Side-chain replacements in a nanobody against a DUF402 domain-containing protein

The target was a DUF402 domain-containing protein from Microbacteriaceae: MTDDRLPQSPVRPAPGSPLAFRWRKWDGGIHWVHECVYLGRDQWGEWFGQPAGWRSTRPGRDFATDHASVTLLPLSGDYAYTHNAPPHPTSVYIDIAWDVRWDEGTDPTGIDMDLDVVSRVDRGIYIDDRDEWDEHRVAYGYPGEIVEHLDALATELERQVTAGLTPFDPATAAAWLARLAAFGLGPGDAPGAGTATPA

The starting nanobody, numbered sequentially along its chain, was: QVQLVESGGGLVQAGGSLRLSCAASGFNSRLGRFYWYRQAPGKEREWVAAIEALLGDTRYADSVKGRFTISRDNAKNTVYLQMNSLKPEDTAVYYCNVRPASISPLSEEYWGQGTQVTVSA

Modelled complex:
Amino acid sequence: MTDDRLPQSPVRPAPGSPLAFRWRKWDGGIHWVHECVYLGRDQWGEWFGQPAGWRSTRPGRDFATDHASVTLLPLSGDYAYTHNAPPHPTSVYIDIAWDVRWDEGTDPTGIDMDLDVVSRVDRGIYIDDRDEWDEHRVAYGYPGEIVEHLDALATELERQVTAGLTPFDPATAAAWLARLAAFGLGPGDAPGAGTATPA
Amino acid sequence: QVQLVESGGGLVQAGGSLRLSCAASGFNSRLGRFYWYRQAPGKEREWVAAIEALLGDTRYADSVKGRFTISRDNAKNTVYLQMNSLKPEDTAVYYCNVRPASISPLSEEYWGQGTQVTVSA
């Protein structure tokens, strides 16, 4: 009998707490920033939600979303799984990533590694942006061992989404979208609305 | 199966140094992300240091910056924590933690059994 009861979770803000998820490029350049809230943790990782009307920004682009979504950041730190609320035409959007992390006292962040696994009503399930991946892995000099791992990961994630395996099944996404909805957050509650305090 | 074994703990006077080791087996350690945590009696576990897979980027808690250095030896599948300028408040059980690379979507992390560090005044 093993009595190995170690405290496991880092200190996290309360569910419903606003924060931003901050994407980076391989060279450290600023990329997308998504206003969101923390929803909680399960066996798959940390979950976040973006209410409809909240903002996503990058250099040269700033808009309010027209739908709610939830995002899973796994402890492996090499993808981010977003599920958009129905009836959005893209249900699953998995960003292949690197160094996804959430240090205490900071916003979560990760490096966008170009490849995406996407489920769209009009096209089905596929890996997107392989041409951008091929260009960037040369231009930025992605290490070969990382390239090999992320290519295999994208392929395996495509298979699992196609098979409807948890956590990529609709029921898991519906449960987290319902948790987001229970906070009752609208456009007026976004961190940038009125006099939002910087994180 | 994944195993982590910490070593190098012990009793040391304030101002002294210790080097902790975490020997890893059972996975591709080159793509694993490694963390050191510590837990003092009656306190919550706190993060100490992290080292990124392969490239070796490091991060530290504010309380140890400039005193502790995390490093890895991929050939030996071992992660180290060099602890200098030790203070009595560094007294804790130190734990190695790994988040291995996996093509499974299930989030996995593994913990060692811990090694005691005691810093006397």

All structures and binding outcomes here were computed, and none was measured.

The first variant changed the starting nanobody's Leu106 to Tyr and Ser107 to Tyr, both in CDR3. Predicted affinity was essentially unchanged. Position 106 lost its contacts with target Gln43 and Trp44. Tyr107 still lay against target Trp44, but lacked the serine's hydrogen bonds to the backbone of target Trp44 and Leu75. A new salt bridge between binder Asp57 and target Arg101 may have offset these losses. The starting design remained the reference.

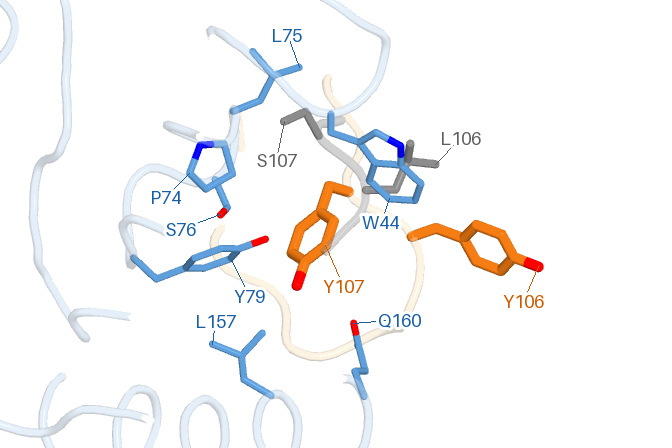
Leu106 to Tyr and Ser107 to Tyr near target Trp44, Leu75 and Tyr79, with old side chains gray, new ones orange and target residues blue. Only one of the repeated predictions is pictured each time, with dashes for its possible hydrogen bonds; some don't hold up in repeat predictions, and the text doesn't count them.

The next variant combined Glu52 to Asn in CDR2 with Ser107 to Ala. Predicted affinity rose. Glu52 had held a negative charge close to target Asp99, whereas neutral Asn52 hydrogen-bonded to it. Ala107 gave up the serine's hydrogen bonds and only grazed target Leu75 and Ser76. Relief of charge repulsion was the likelier source of the gain, though neither replacement was tested alone. This variant became the reference.

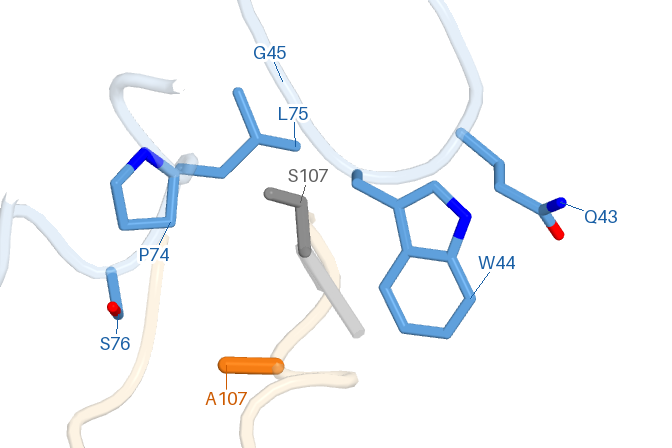
Ser107 to Ala beside target Trp44, Leu75 and Ser76.

Changing Pro105 to Thr in CDR3 was predicted to boost binding. Proline had rested against target Gln160 and Phe168. Threonine kept that packing and added a hydrogen bond to Gln160, so a small side chain with both a methyl and a hydroxyl appeared to suit this partly polar patch. Binder framework residue Trp47 also gained contact with target Glu104. Thr105 was carried forward with Asn52 and Ala107.

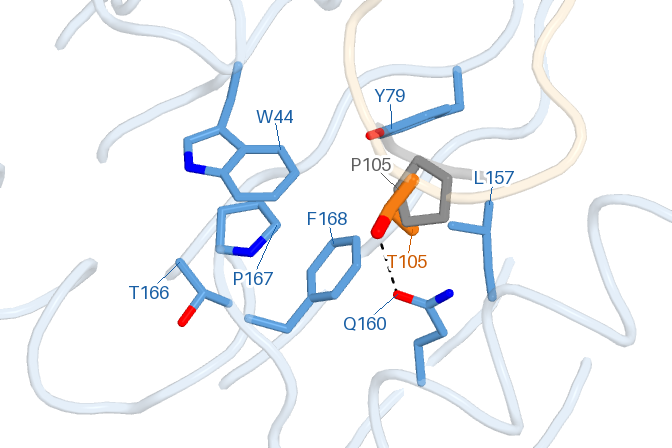
Pro105 to Thr among target Trp44, Gln160 and Phe168.

Ala101 to His, also in CDR3, was computed to be strongly unfavorable. Alanine had touched target His149. Histidine kept that contact, reached target Trp98, and hydrogen-bonded to target Asp78 and the Ser76 backbone. Elsewhere, binder Leu31, Glu44 and Arg45 lost contacts with target His149, Val11 and Gln8, respectively. The larger ring may have gained its local contacts at the expense of the overall fit, and Ala101 was retained.

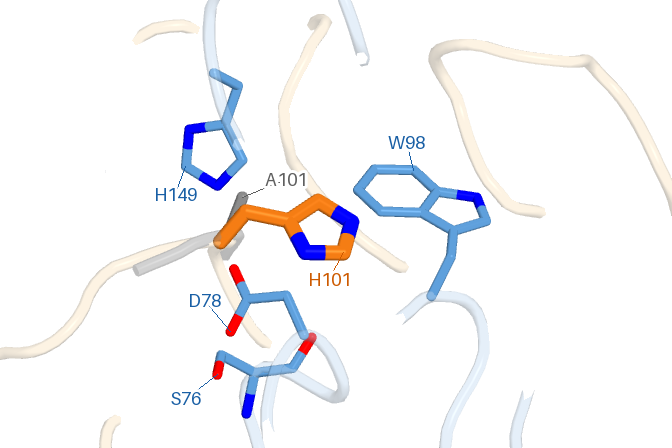
Ala101 to His with target Ser76, Asp78, Trp98 and His149.

With Ala107 changed to Val, predicted affinity fell. In the current reference, alanine sat against target Trp44 and Leu75, but valine reached only Leu75. Size alone was a poor explanation, since tyrosine had been tolerated here in the first variant. Branching next to the backbone may have been the difficulty. The reference stood.

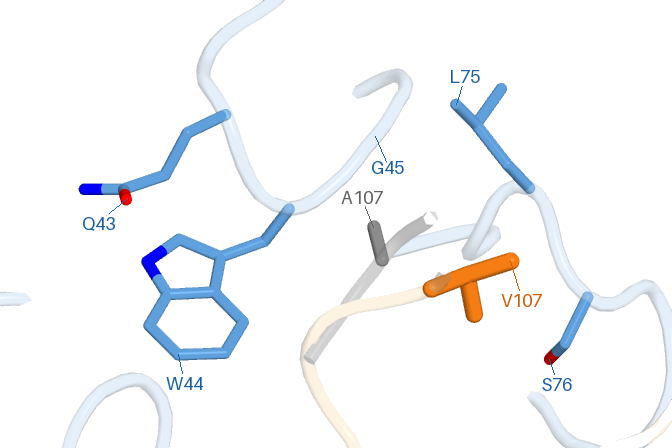
Ala107 to Val near target Trp44 and Leu75.

Replacing Ile103 with Asp in CDR3 left predicted binding about level. By this stage the isoleucine only brushed target Glu156, and aspartate found no lasting partner. A few contacts elsewhere lapsed, including the packing of binder Thr105 against target Gln160. Ile103 seemed to be contributing little, but with no gain from the replacement it stayed in the reference.

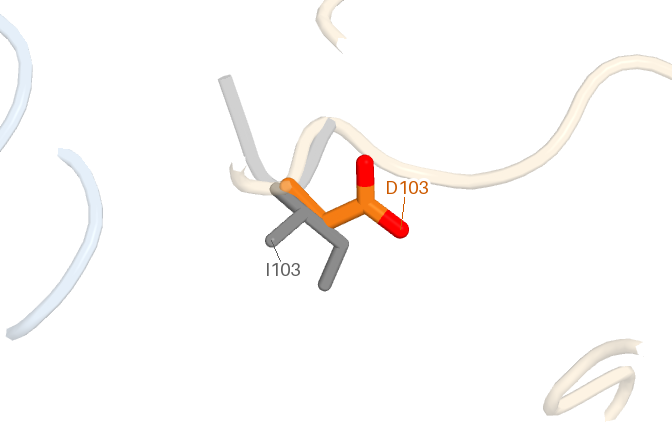
Ile103 to Asp, with no target residue close enough to be drawn.

Ser102 to Arg and Thr105 to Tyr were made together in CDR3. Predicted affinity fell sharply, and the nanobody could not be placed reliably on the target. In the reference, Ser102 touched target Leu153 and made backbone hydrogen bonds with target Asp78 and His149, while Thr105 engaged target Gln160 and Phe168. Either bulky side chain could have crowded this closely held loop. Neither was kept.

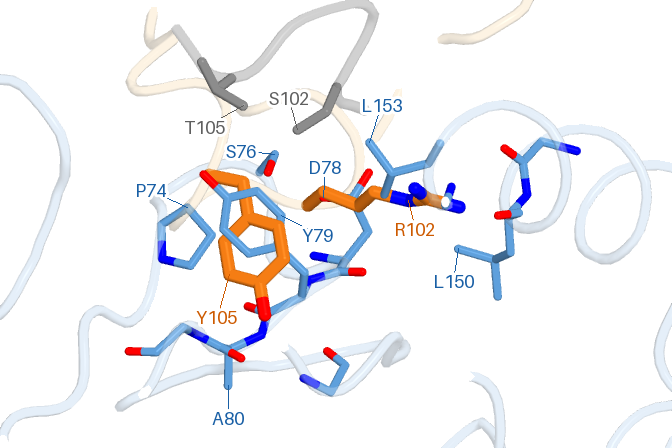
Ser102 to Arg and Thr105 to Tyr, laid onto the reference pose near target Asp78, Tyr79, His149 and Leu153.

The pairing of Leu55 to Met in CDR2 with Glu109 to Met in CDR3 was predicted to diminish binding greatly. Met55 preserved the leucine's contact with target Trp26 and added target Pro143. Met109 touched target Pro7, but the glutamate's salt bridge with target Arg41 and its contact with target Leu75 were gone. The nanobody shifted, and binder Arg33 lost its hydrogen bond to the target Leu75 backbone. The missing salt bridge was a plausible cause, though not an isolated one. The reference was unchanged.

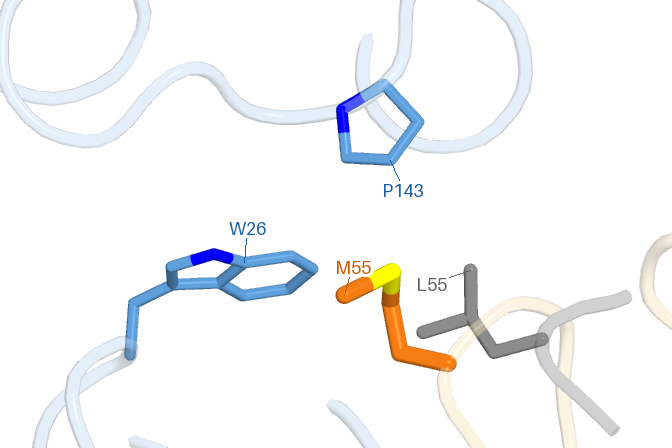
Leu55 to Met beside target Trp26 and Pro143.

Another variant carried Arg33 to Phe in CDR1 and Leu106 to Ile. The computed effect was highly unfavorable. Arg33 had hydrogen-bonded to the backbone of target Leu75 and Val100 and formed a salt bridge with target Asp99. Phenylalanine lay against target Trp98 and Asp99 but could supply neither charge nor hydrogen bonds. Since Ile106 kept the leucine's contact with target Trp44, suspicion fell mainly on position 33. Both replacements were dropped.

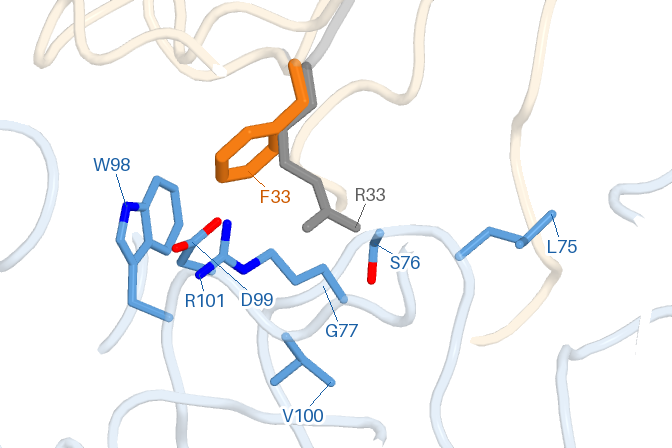
Arg33 to Phe among target Leu75, Trp98, Asp99 and Val100.

When Leu55 to Ser was combined with Arg99 to Tyr in CDR3, predicted affinity fell steeply. No dependable binding arrangement emerged. In the reference, Leu55 leaned against target Trp26 and Arg99 against target Leu75. Serine offers little nonpolar surface to a tryptophan, and tyrosine is less flexible than arginine, so either might have been responsible. The reference held.

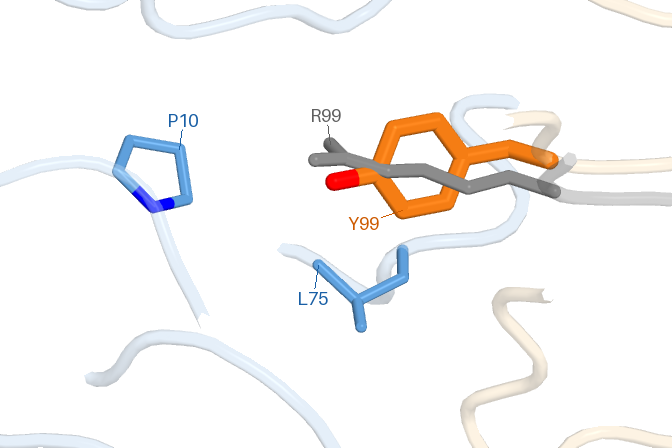
Arg99 to Tyr near target Pro10 and Leu75.

Arg99 to Leu with Ile103 to Asn was predicted to diminish binding by a wide margin. Leu99 still touched target Leu75, and Asn103 lost only a faint contact with target Glu156. Farther away, binder Trp47 lost interactions with target Asp103 and Glu104, and binder Glu44 left target Val11. The local contacts did not explain so large a loss, although the earlier tolerance of Asp103 in the binder pointed toward position 99. Neither replacement was carried forward.

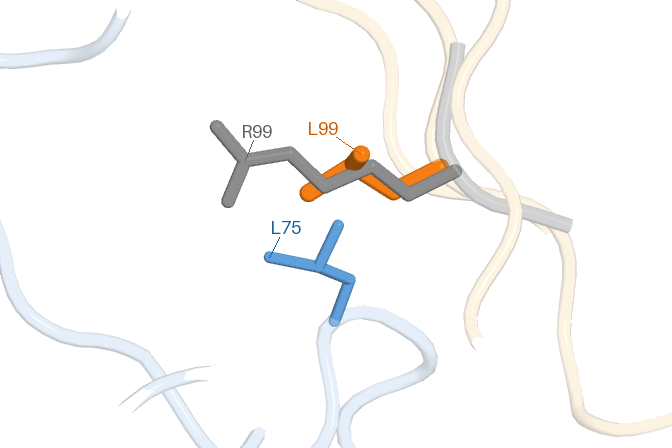
Arg99 to Leu beside target Leu75.

Ile103 to Leu was then tried with Ala107 to Ser, a return to the starting residue. The pair was computed to be favorable. Leu103 settled against target Ala152 and Leu153, a nonpolar helix surface that the reference's isoleucine no longer reached. Ser107 restored the hydrogen bonds to the backbone of target Trp44 and Leu75, and its own backbone bonded to that of target Gln43. Binder Leu106 also regained contact with Gln43. Both replacements plausibly helped, and this variant became the reference.

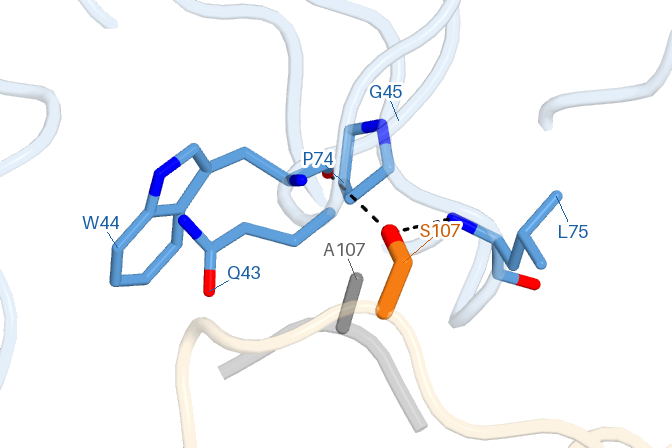
Ala107 to Ser with target Gln43, Trp44 and Leu75.

In CDR2, Leu54 to Ile together with Asp57 to Thr lowered predicted affinity. Ile54 kept target Ile146 but exchanged target Glu145 for Trp98. Thr57 removed a negative charge near target Asp99 and made no lasting contact. Binder Arg33, however, lost its salt bridge to that aspartate, suggesting that a small rearrangement outweighed any relief of repulsion. The reference was retained.

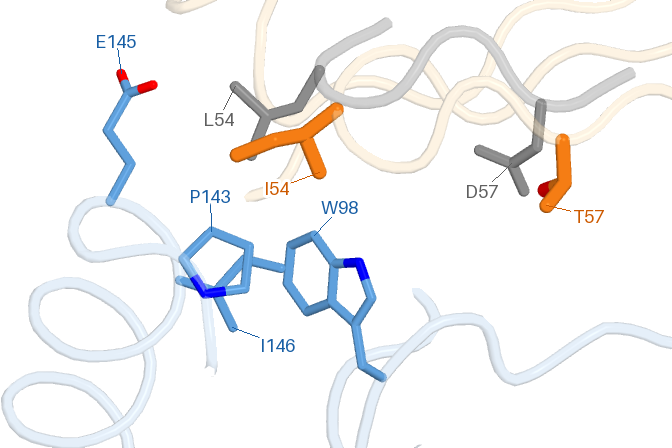
Leu54 to Ile and Asp57 to Thr, with target Trp98, Glu145 and Ile146.

The CDR1 replacements Arg30 to Tyr and Arg33 to Asp brought a large fall in predicted affinity. The model gave no trustworthy placement for the nanobody. Arg30 had formed a salt bridge with target Glu145, and Arg33 with target Asp99. Removing both positive charges and introducing a negative one probably made the loop a poor match for these acidic residues. Both arginines stayed.

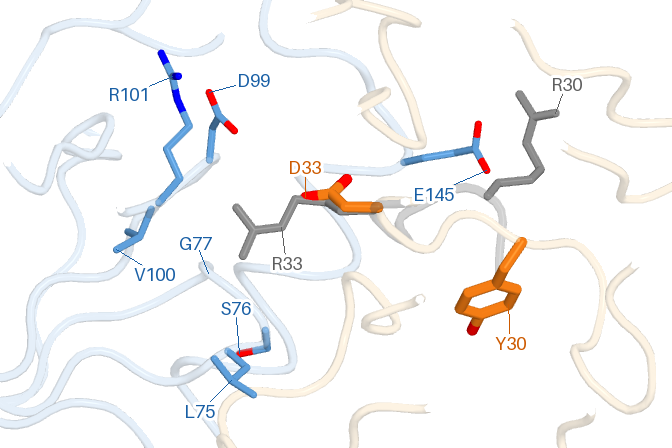
Arg30 to Tyr and Arg33 to Asp, laid onto the reference pose near target Asp99, Val100 and Glu145.

Leu54 to Val with Glu109 to Gln was computed to be very unfavorable. Here too, the nanobody's position on the target was uncertain. Valine is shorter than the leucine that had spanned target Glu145 and Ile146, and glutamine lacks the charge needed for a salt bridge with target Arg41. Both positions had figured in earlier losses, and their effects could not be separated. The reference did not change.

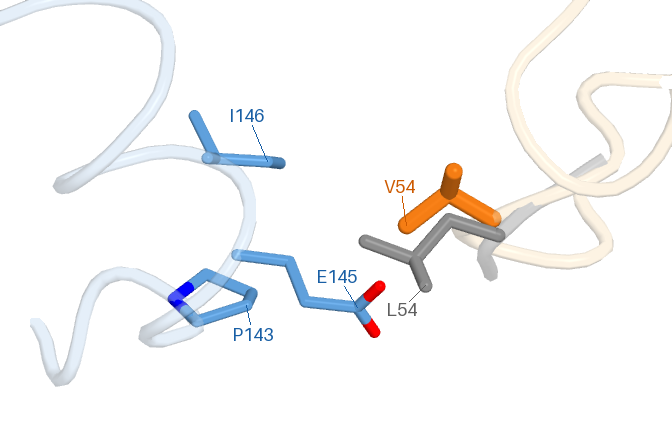
Leu54 to Val, laid onto the reference pose beside target Pro143, Glu145 and Ile146.

On its own, Arg33 to Lys was predicted to diminish binding. Lysine kept the hydrogen bond to the target Val100 backbone but lost the one to target Leu75, along with the salt bridge to target Asp99. Positive charge alone therefore seemed insufficient, probably because arginine's broad guanidinium group can reach several acceptors at once. Arg33 was kept.

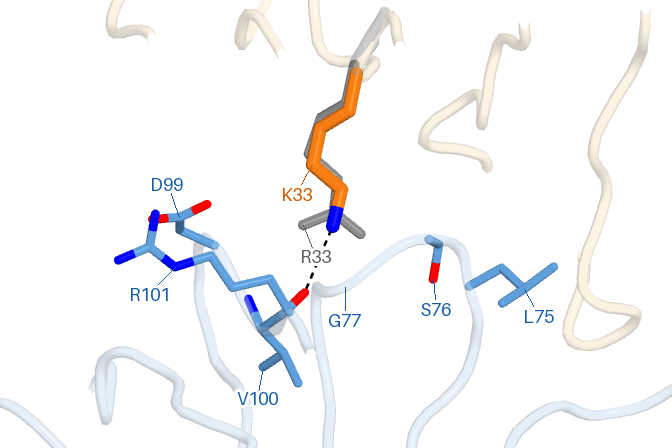
Arg33 to Lys among target Leu75, Asp99 and Val100.

The best design overall was the variant that introduced Leu103 and restored Ser107. It differed from the start by Glu52 to Asn, Ile103 to Leu and Pro105 to Thr, and had a confidently modelled interface and much higher predicted affinity. Its sequence was: QVQLVESGGGLVQAGGSLRLSCAASGFNSRLGRFYWYRQAPGKEREWVAAINALLGDTRYADSVKGRFTISRDNAKNTVYLQMNSLKPEDTAVYYCNVRPASLSTLSEEYWGQGTQVTVSA

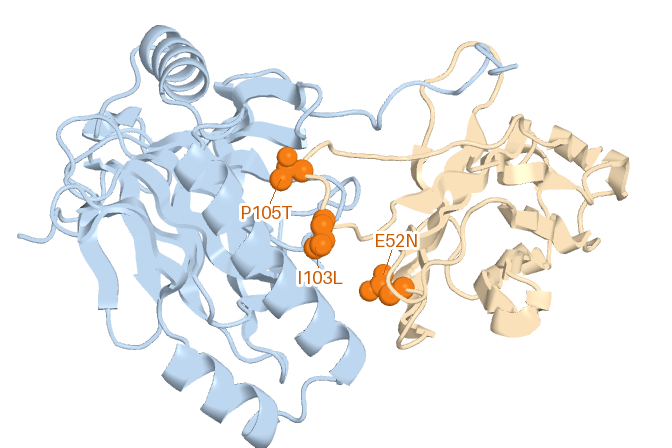
The whole final complex, with the target pale blue, the binder pale orange and side chains that differ from the start as orange spheres.

The predictions favored a binder that met this target's charged groups with well-matched partners. Arginine at binder position 33, facing target Asp99 and the nearby backbone, had the clearest support. Neutral Asn52 beside target Asp99, Arg30 opposite target Glu145, and Glu109 opposite target Arg41 were also favored, though only through paired replacements.

In CDR3, the predictions favored a small residue at 101 and threonine at 105, bonding to target Gln160 while touching Phe168. Paired replacements supported leucine at 103 against target Ala152 and Leu153, serine at 107 along the target Trp44 and Leu75 backbone, and keeping Ser102 and Arg99. They also supported CDR2 leucines at 54, against target Ile146, and at 55, against target Trp26.

The changes to avoid, by these predictions, were giving up Arg33, even for lysine, and placing histidine at 101 or valine at 107. An acidic residue at 52, a neutral one at 109, and bulky side chains at 102 and 105 together also appeared in poorer designs. New local contacts did not ensure higher predicted affinity when established ones elsewhere were lost.